# Minibinder design against F-box and leucine-rich repeat protein 17

The target is F-box and leucine-rich repeat protein 17 from Actinopteri.

Target sequence: FSCNACVEIIAKEGRSLKELYLVSCKITDHALIAIGQYSSSIETVDAGWCKEITDQGATQIARSSKSLRYLGLMRCDKVNEETVERLVLQYPHIVFSTVMQDCKRTLERAYQMGWSPNTSTAS

Starting binder: NDAASRSDLRRMRSLLRAMKQLIAQMQEVLRGGDFTDEQAELYRQLKRVRRELIEEYRKALKKLQ

Structure prediction before any mutation:
């Protein structure tokens, strides 16, 4: 079985599937598309270090899943940060994890707690 | 391509600078001995995510030569 085929079966048959950790798996966009298409319960998908995932896979699962709350994309070399920035704005209910996004979220937390860097006069 | 790579490097430098400034400010408050548990956790998190971004920055520089 390919990793994509296994993920598709899990997405189709996992009626209460909430979390999938696919870190460093040999998956492509097909796996993410299948999760978004077939799972009505998925909340957390971590696809970090999956080198064949692209902007298209990340966009499609975010668009098609009604339940997704977290998408891990750490070190996915074919996912452009500009795409993730657009996804963050379009799907505010989903946390997207990249090195850049994790930094931005941590900075935003600091601003909410009242800290402010000198390079910006507004938080 | 080189234009996209330079743009990414500028974005990374901007985040690195902002985090460095906050860490320095927090270090001053820490020396004053008035750090809440929440502030201490944020401080550790800032240092952690900044370290990760420094590694990404180094990798991006090597690719650009």
């Amino acid at each position: 079985f390919s990793c994509n085929a296994c993920v598709e079966i899990i997405a189709k048959e996992g009626r209460s599937l909430k979390e999938l950790y696919l870190v460093s798996c040999k998956i492509t966009d097909h796996a993410l598309i299948a999760i978004g298409q077939y799972s009505s319960s998925i909340e957390t998908v971590d696809a970090g270090w999956c080198k064949e995932i692209t902007d298209q896979g990340a966009t499609q699962i975010a668009r098609s899943s009604k339940s997704l709350r977290y998408l891990g994309l750490m070190r996915c070399d074919k996912v452009n940060e500009e795409t993730v920035e657009r996804l963050v704005l379009q799907y505010p209910h989903i946390v997207f994890s990249t090195v850049m996004q994790d930094c931005k979220r941590t900075l935003e937390r600091a601003y909410q707690m009242g800290w402010s860097p000198n390079t910006s006069t507004a938080s | 391509n080189d234009a996209a790579s330079r743009s990414d490097l500028r974005r990374m430098r901007s985040l690195l600078r902002a985090m460095k400034q906050l860490i320095a400010q927090m270090q001053e408050v820490l020396r004053g001995g008035d750090f809440t548990d929440e502030q201490a956790e944020l401080y550790r998190q800032l240092k952690r995510v900044r370290r990760e971004l420094i590694e990404e920055y180094r990798k991006a520089l090597k690719k650009l030569q």

All structures and binding outcomes here are computational predictions, and none has been measured.

## Trial 1

Q39→N + V49→R + L53→S weakens the modelled interaction, so the starting binder remains the working design. On the binder's second helix, N39 adds a hydrogen bond to target W115, and R49 forms a salt bridge with target D102 but leaves C103. The small, polar S53 hardly reaches target V99 and C103, which leucine covered. Lost hydrophobic contact may outweigh the new polar bonds.

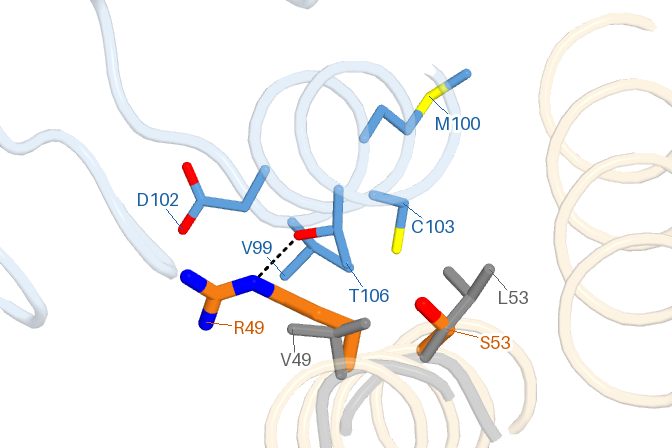
Binder V49→R and L53→S by target V99, D102, C103 and T106, with old side chains gray, new ones orange and target residues blue. Here and below, any dashes link polar atoms that lie close in one sampled model; the text goes by what most predictions agree on, which may be fewer bonds.

## Trial 2

E38→D + Q45→E is predicted to be neutral and is not kept. The shorter D38 only grazes target M113, while E45 still touches target T106 but loses glutamine's hydrogen bonds to T106 and R109. Binder E52 gains a salt bridge with target R75, which may compensate.

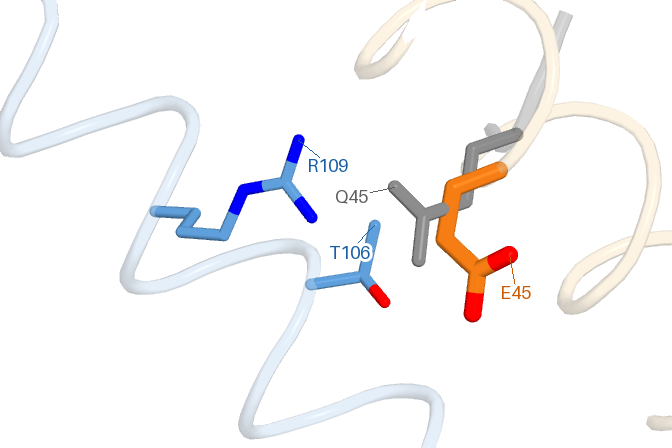
Binder Q45→E beside target T106 and R109.

## Trial 3

E38→M + Q45→L is predicted to be strongly deleterious and is dropped. Both second-helix positions become hydrophobic, and leucine cannot make glutamine's hydrogen bonds to target T106 and R109. The variant cannot be placed reliably on the target, so the cause is uncertain.

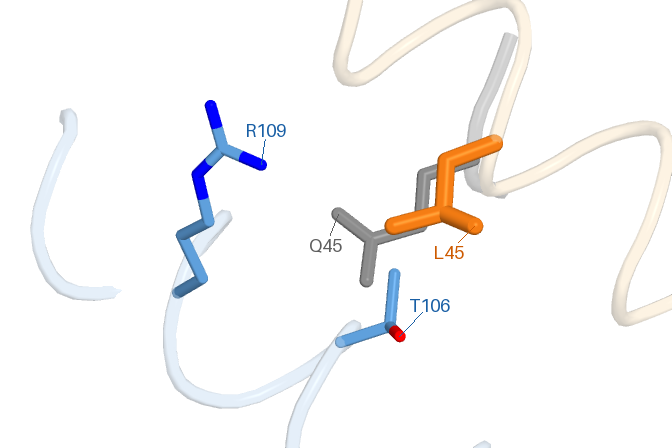
Binder Q45→L near target T106 and R109, with the variant laid onto the earlier design's pose.

## Trial 4

With M12→S + R17→K + E56→T, the modelled interaction gets much weaker, and the working design stands. The binder docks differently: T56 lies against target W115, whereas E56 paired with R75 and touched V99. First-helix positions 12 and 17 have little target contact before or after. The contacts do not reveal which change moves the binder.

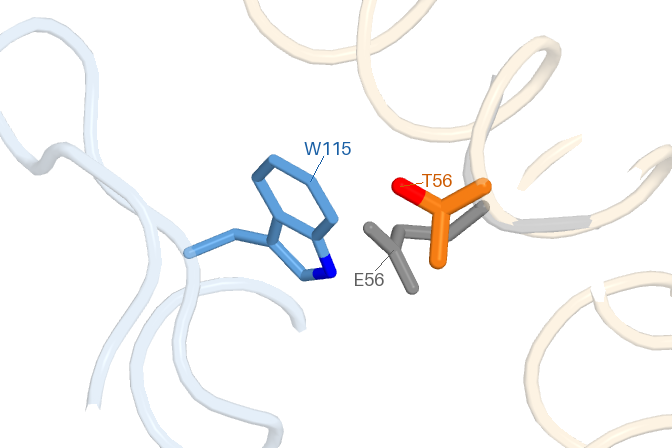
Binder E56→T by target W115, with the old binder laid onto the new pose.

## Trial 5

Q21→L + E41→I + E56→G leaves the modelled interaction about the same and is set aside. First-helix L21 keeps target P117 and reaches T119 in the same loop, while I41 makes no lasting contact. Glycine gives up E56's salt bridge to target R75, but binder E52 takes over that pairing, perhaps cushioning the loss.

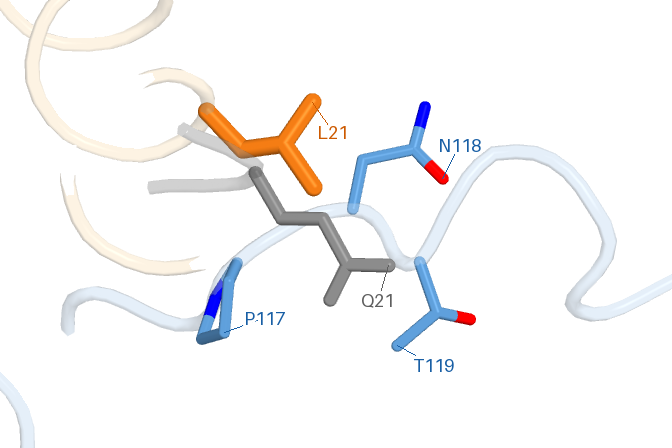
Binder Q21→L beside target P117, N118 and T119.

## Trial 6

L42→M + L46→F + K59→Q makes the modelled interaction far weaker and is discarded. M42 keeps leucine's contacts with target R109, A110 and M113, F46 spreads from target T106 to L107 and A110, and Q59 removes a like charge near target R75. These contacts do not explain the loss, though the bulky ring may fit poorly against the target helix.

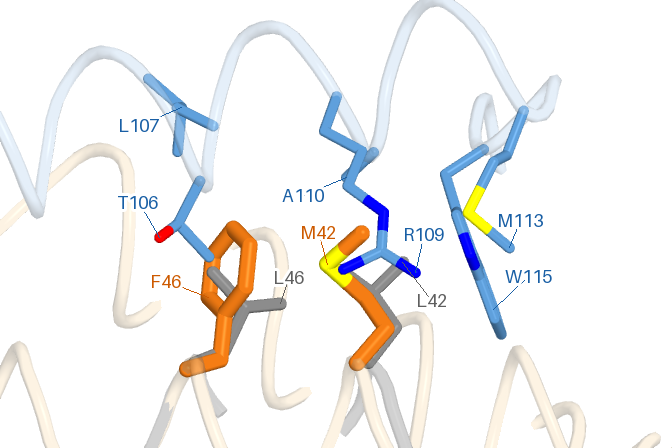
Binder L42→M and L46→F against target T106, L107, R109, A110 and M113.

## Trial 7

The predicted effect of R11→L + Q25→H is neutral, so neither is retained. On the first helix, L11 settles against target M100, which arginine only brushed, while binder A18 loses target L107. H25 preserves glutamine's contact with target W115 and its hydrogen bond to the S116 backbone, suggesting that either polar side chain serves.

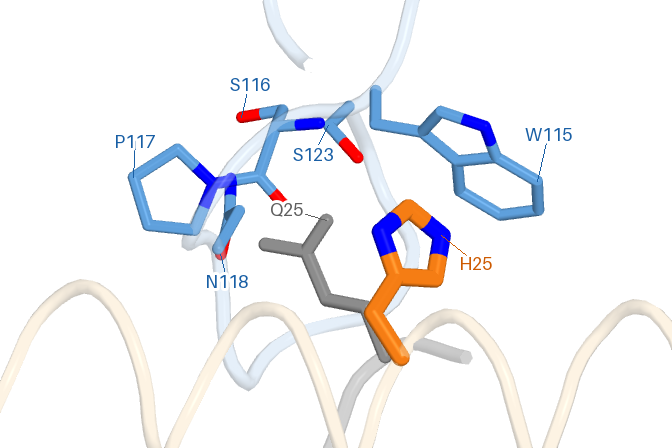
Binder Q25→H beside target W115, S116 and P117.

## Trial 8

M26→L + L53→F is predicted to be highly deleterious and is rejected. The binder adopts another pose in which these positions trade partners: L26 moves from target W115 to V99 and C103, and F53 moves from V99 and C103 to M113 and W115. Phenylalanine may be too large for leucine's original site.

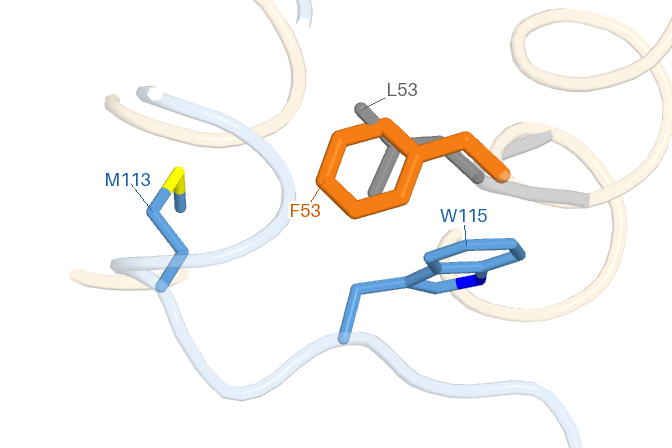
Binder L53→F by target M113 and W115, with the old binder laid onto the new pose.

## Trial 9

Under L22→F + E41→S + L46→E, the modelled interaction weakens sharply, and the working design is unchanged. First-helix F22 keeps target W115 and gains A110 but loses L107, S116 and P117. E46 largely withdraws from target T106, and S41 makes no stable contact. Poorer fit at 22 and a charge at hydrophobic position 46 could both contribute.

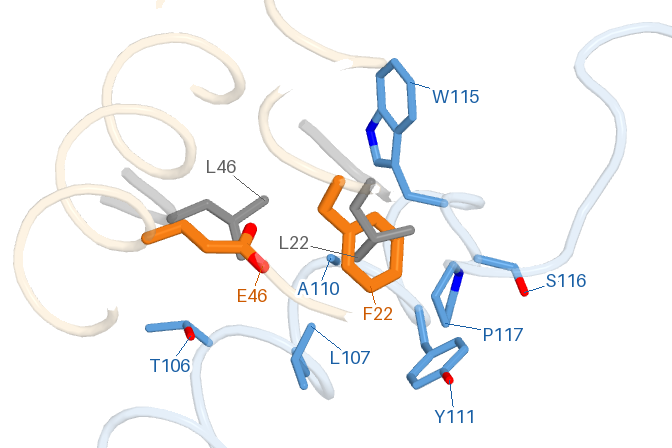
Binder L22→F and L46→E among target T106, L107, A110, W115, S116 and P117.

## Trial 10

L15→I + E56→W + K59→M has no clear effect on the modelled interaction and is not adopted. I15 holds target M100 but loses K104. W56 trades the salt bridge to target R75 for hydrophobic contact with V99 and M100, and M59 rests against R75 without lysine's repulsion. Gains and losses may cancel.

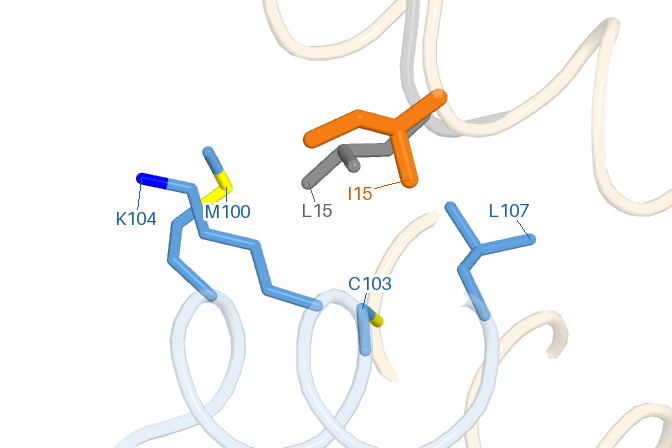
Binder L15→I near target M100, C103, K104 and L107.

## Trial 11

E56→Y + K59→D strengthens the modelled interaction and gives a new working design. Near the end of the second helix, Y56 lies against target R75 and V99, while D59 replaces a repulsive lysine with a salt bridge to R75. The pair probably suits this arginine by supplying both an aromatic surface and an opposite charge.

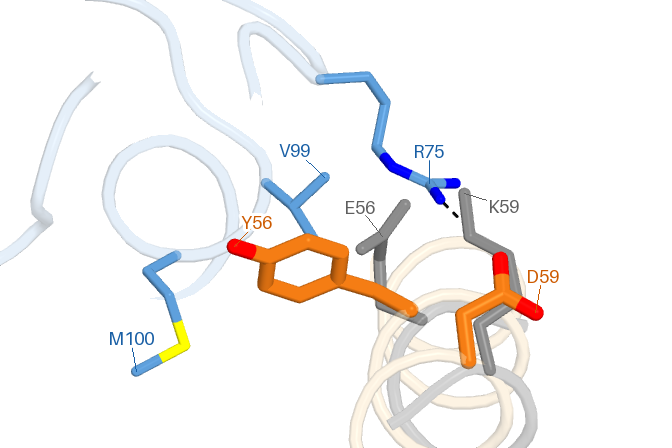
Binder E56→Y and K59→D beside target R75, V99 and M100.

## Trial 12

L15→V + L42→F + L53→D is predicted to be severely deleterious and is not kept. No dependable pose emerges. The leucines contacted target M100 and K104 (from 15), R109, A110 and M113 (from 42), and V99 and C103 (from 53). Shrinking the first, enlarging the second and charging the third could each disturb this largely hydrophobic face.

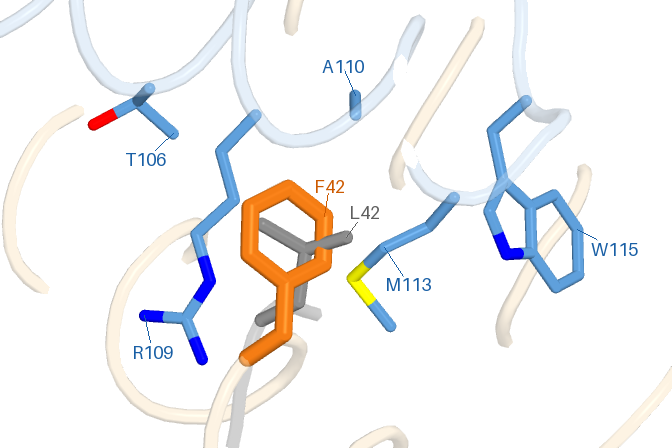
Binder L42→F near target T106, R109, A110 and M113.

## Trial 13

E52→Q + Y56→H is neutral in the predictions, so the working design stays. Q52 removes a negative charge near target D102 and touches M74. The smaller H56 keeps target V99 but loses R75, possibly offsetting that relief.

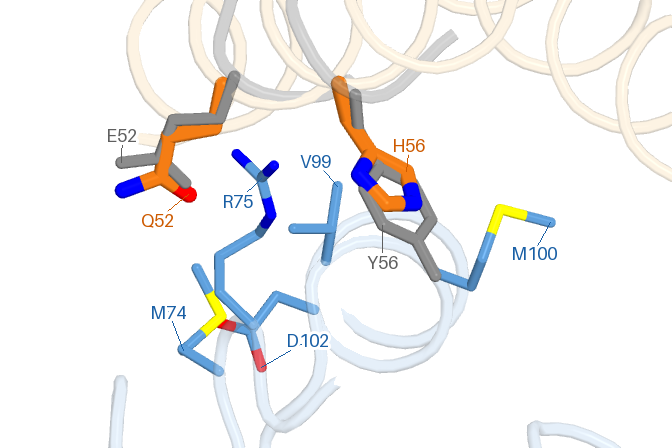
Binder E52→Q and Y56→H among target M74, R75, V99 and D102.

## Trial 14

With L15→I + A18→P + V49→D, the modelled interaction holds steady, and nothing is carried forward. I15 adds target C103 to M100 and K104. P18 keeps alanine's contacts with target L107 and P117, although proline can strain a helix. D49 stays against target D102 and C103 and hydrogen-bonds to T106, while binder Q45 loses its bond to that threonine.

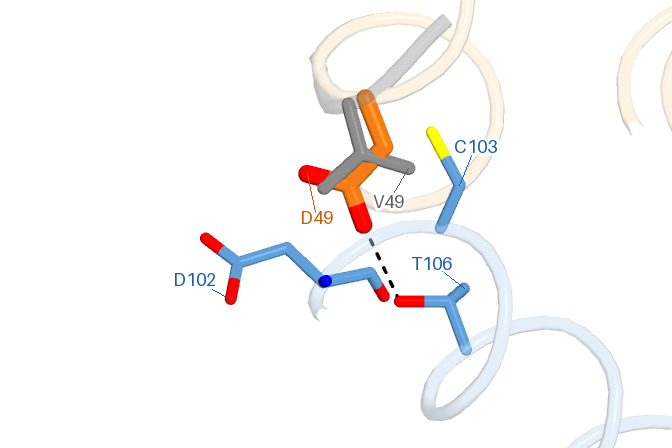
Binder V49→D beside target D102, C103 and T106.

## Trial 15

G33→K + V49→D + E52→R is predicted to be beneficial and becomes the working design. K33, in the binder's loop, has no persistent target contact. D49 again replaces Q45 as target T106's hydrogen-bond partner, despite sitting near the negative D102. R52 removes glutamate's repulsion with D102 and lies against target M74, and binder L30 gains target W115. Since D49 also appears in a neutral trial, R52 is a plausible contributor, but no variant isolates it.

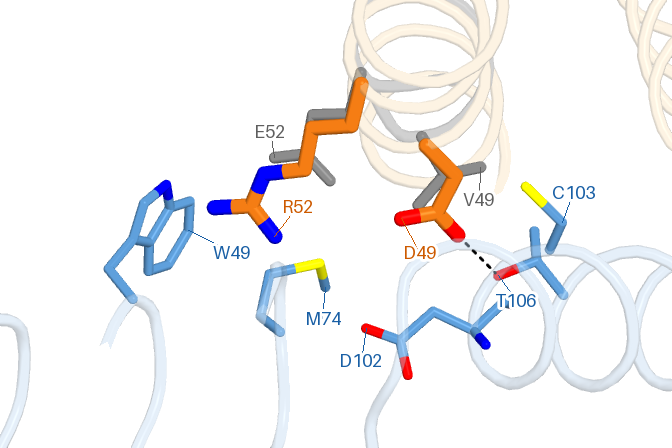
Binder V49→D and E52→R among target M74, D102, C103 and T106.

## Trial 16

R11→K + M26→L + Q45→D is predicted to be neutral and is left out. K11 loses arginine's faint contacts with target E85 and M100, and D45 turns a hydrogen bond with target R109 into a salt bridge. L26 keeps methionine's contact with target W115. Its tolerance here points toward L53→F as the likelier problem in trial 8.

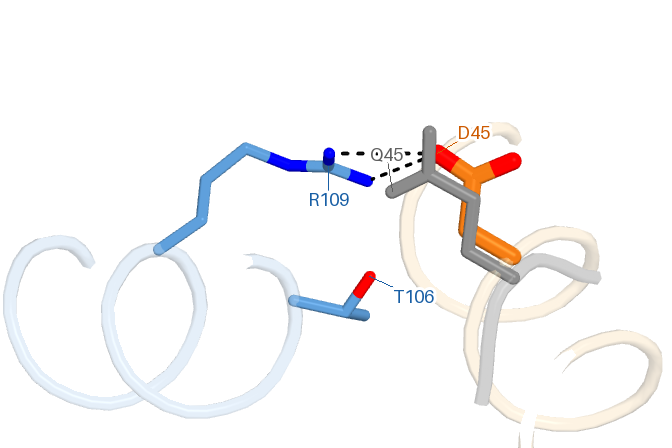
Binder Q45→D beside target T106 and R109.

## What the target wants

The best design comes from trial 15. It carries G33→K + V49→D + E52→R + E56→Y + K59→D, and has a confidently modelled interface and a stronger predicted interaction than the start.

Final binder: NDAASRSDLRRMRSLLRAMKQLIAQMQEVLRGKDFTDEQAELYRQLKRDRRRLIEYYRDALKKLQ

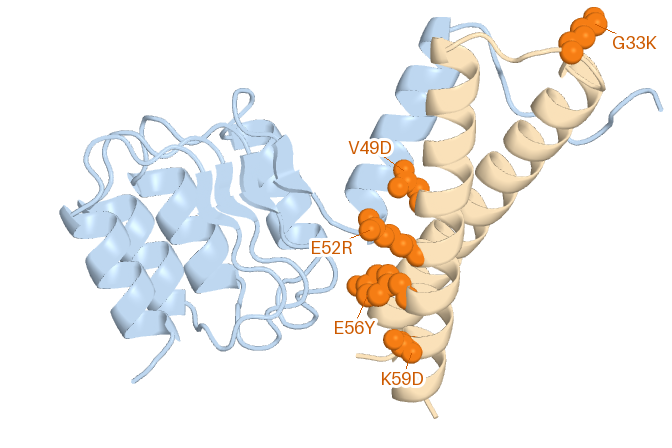
The final complex, with the target pale blue, the binder pale orange and side chains that differ from the start as orange spheres.

The predictions favor a hydrophobic face along the target helix from V99 to M113, supplied by binder M19, L42, L46 and L53. Binder L22, M26, V29 and L30 gather around target W115. Keep leucine at 22, 42, 46 and 53: every variant that replaces one fares worse, though always alongside other changes.

Polar residues appear suited to the borders. Glutamine or histidine at binder 25 can bond to the target S116 backbone, and glutamine or an acid is tolerated at 45, near target R109. Aspartate at 49 can bond to target T106.

Around target M74, R75 and D102, the favored binder combination is arginine at 52, tyrosine at 56 and aspartate at 59. Avoid a positive charge at 59 facing R75, and avoid aromatic or polar replacements for the central leucines.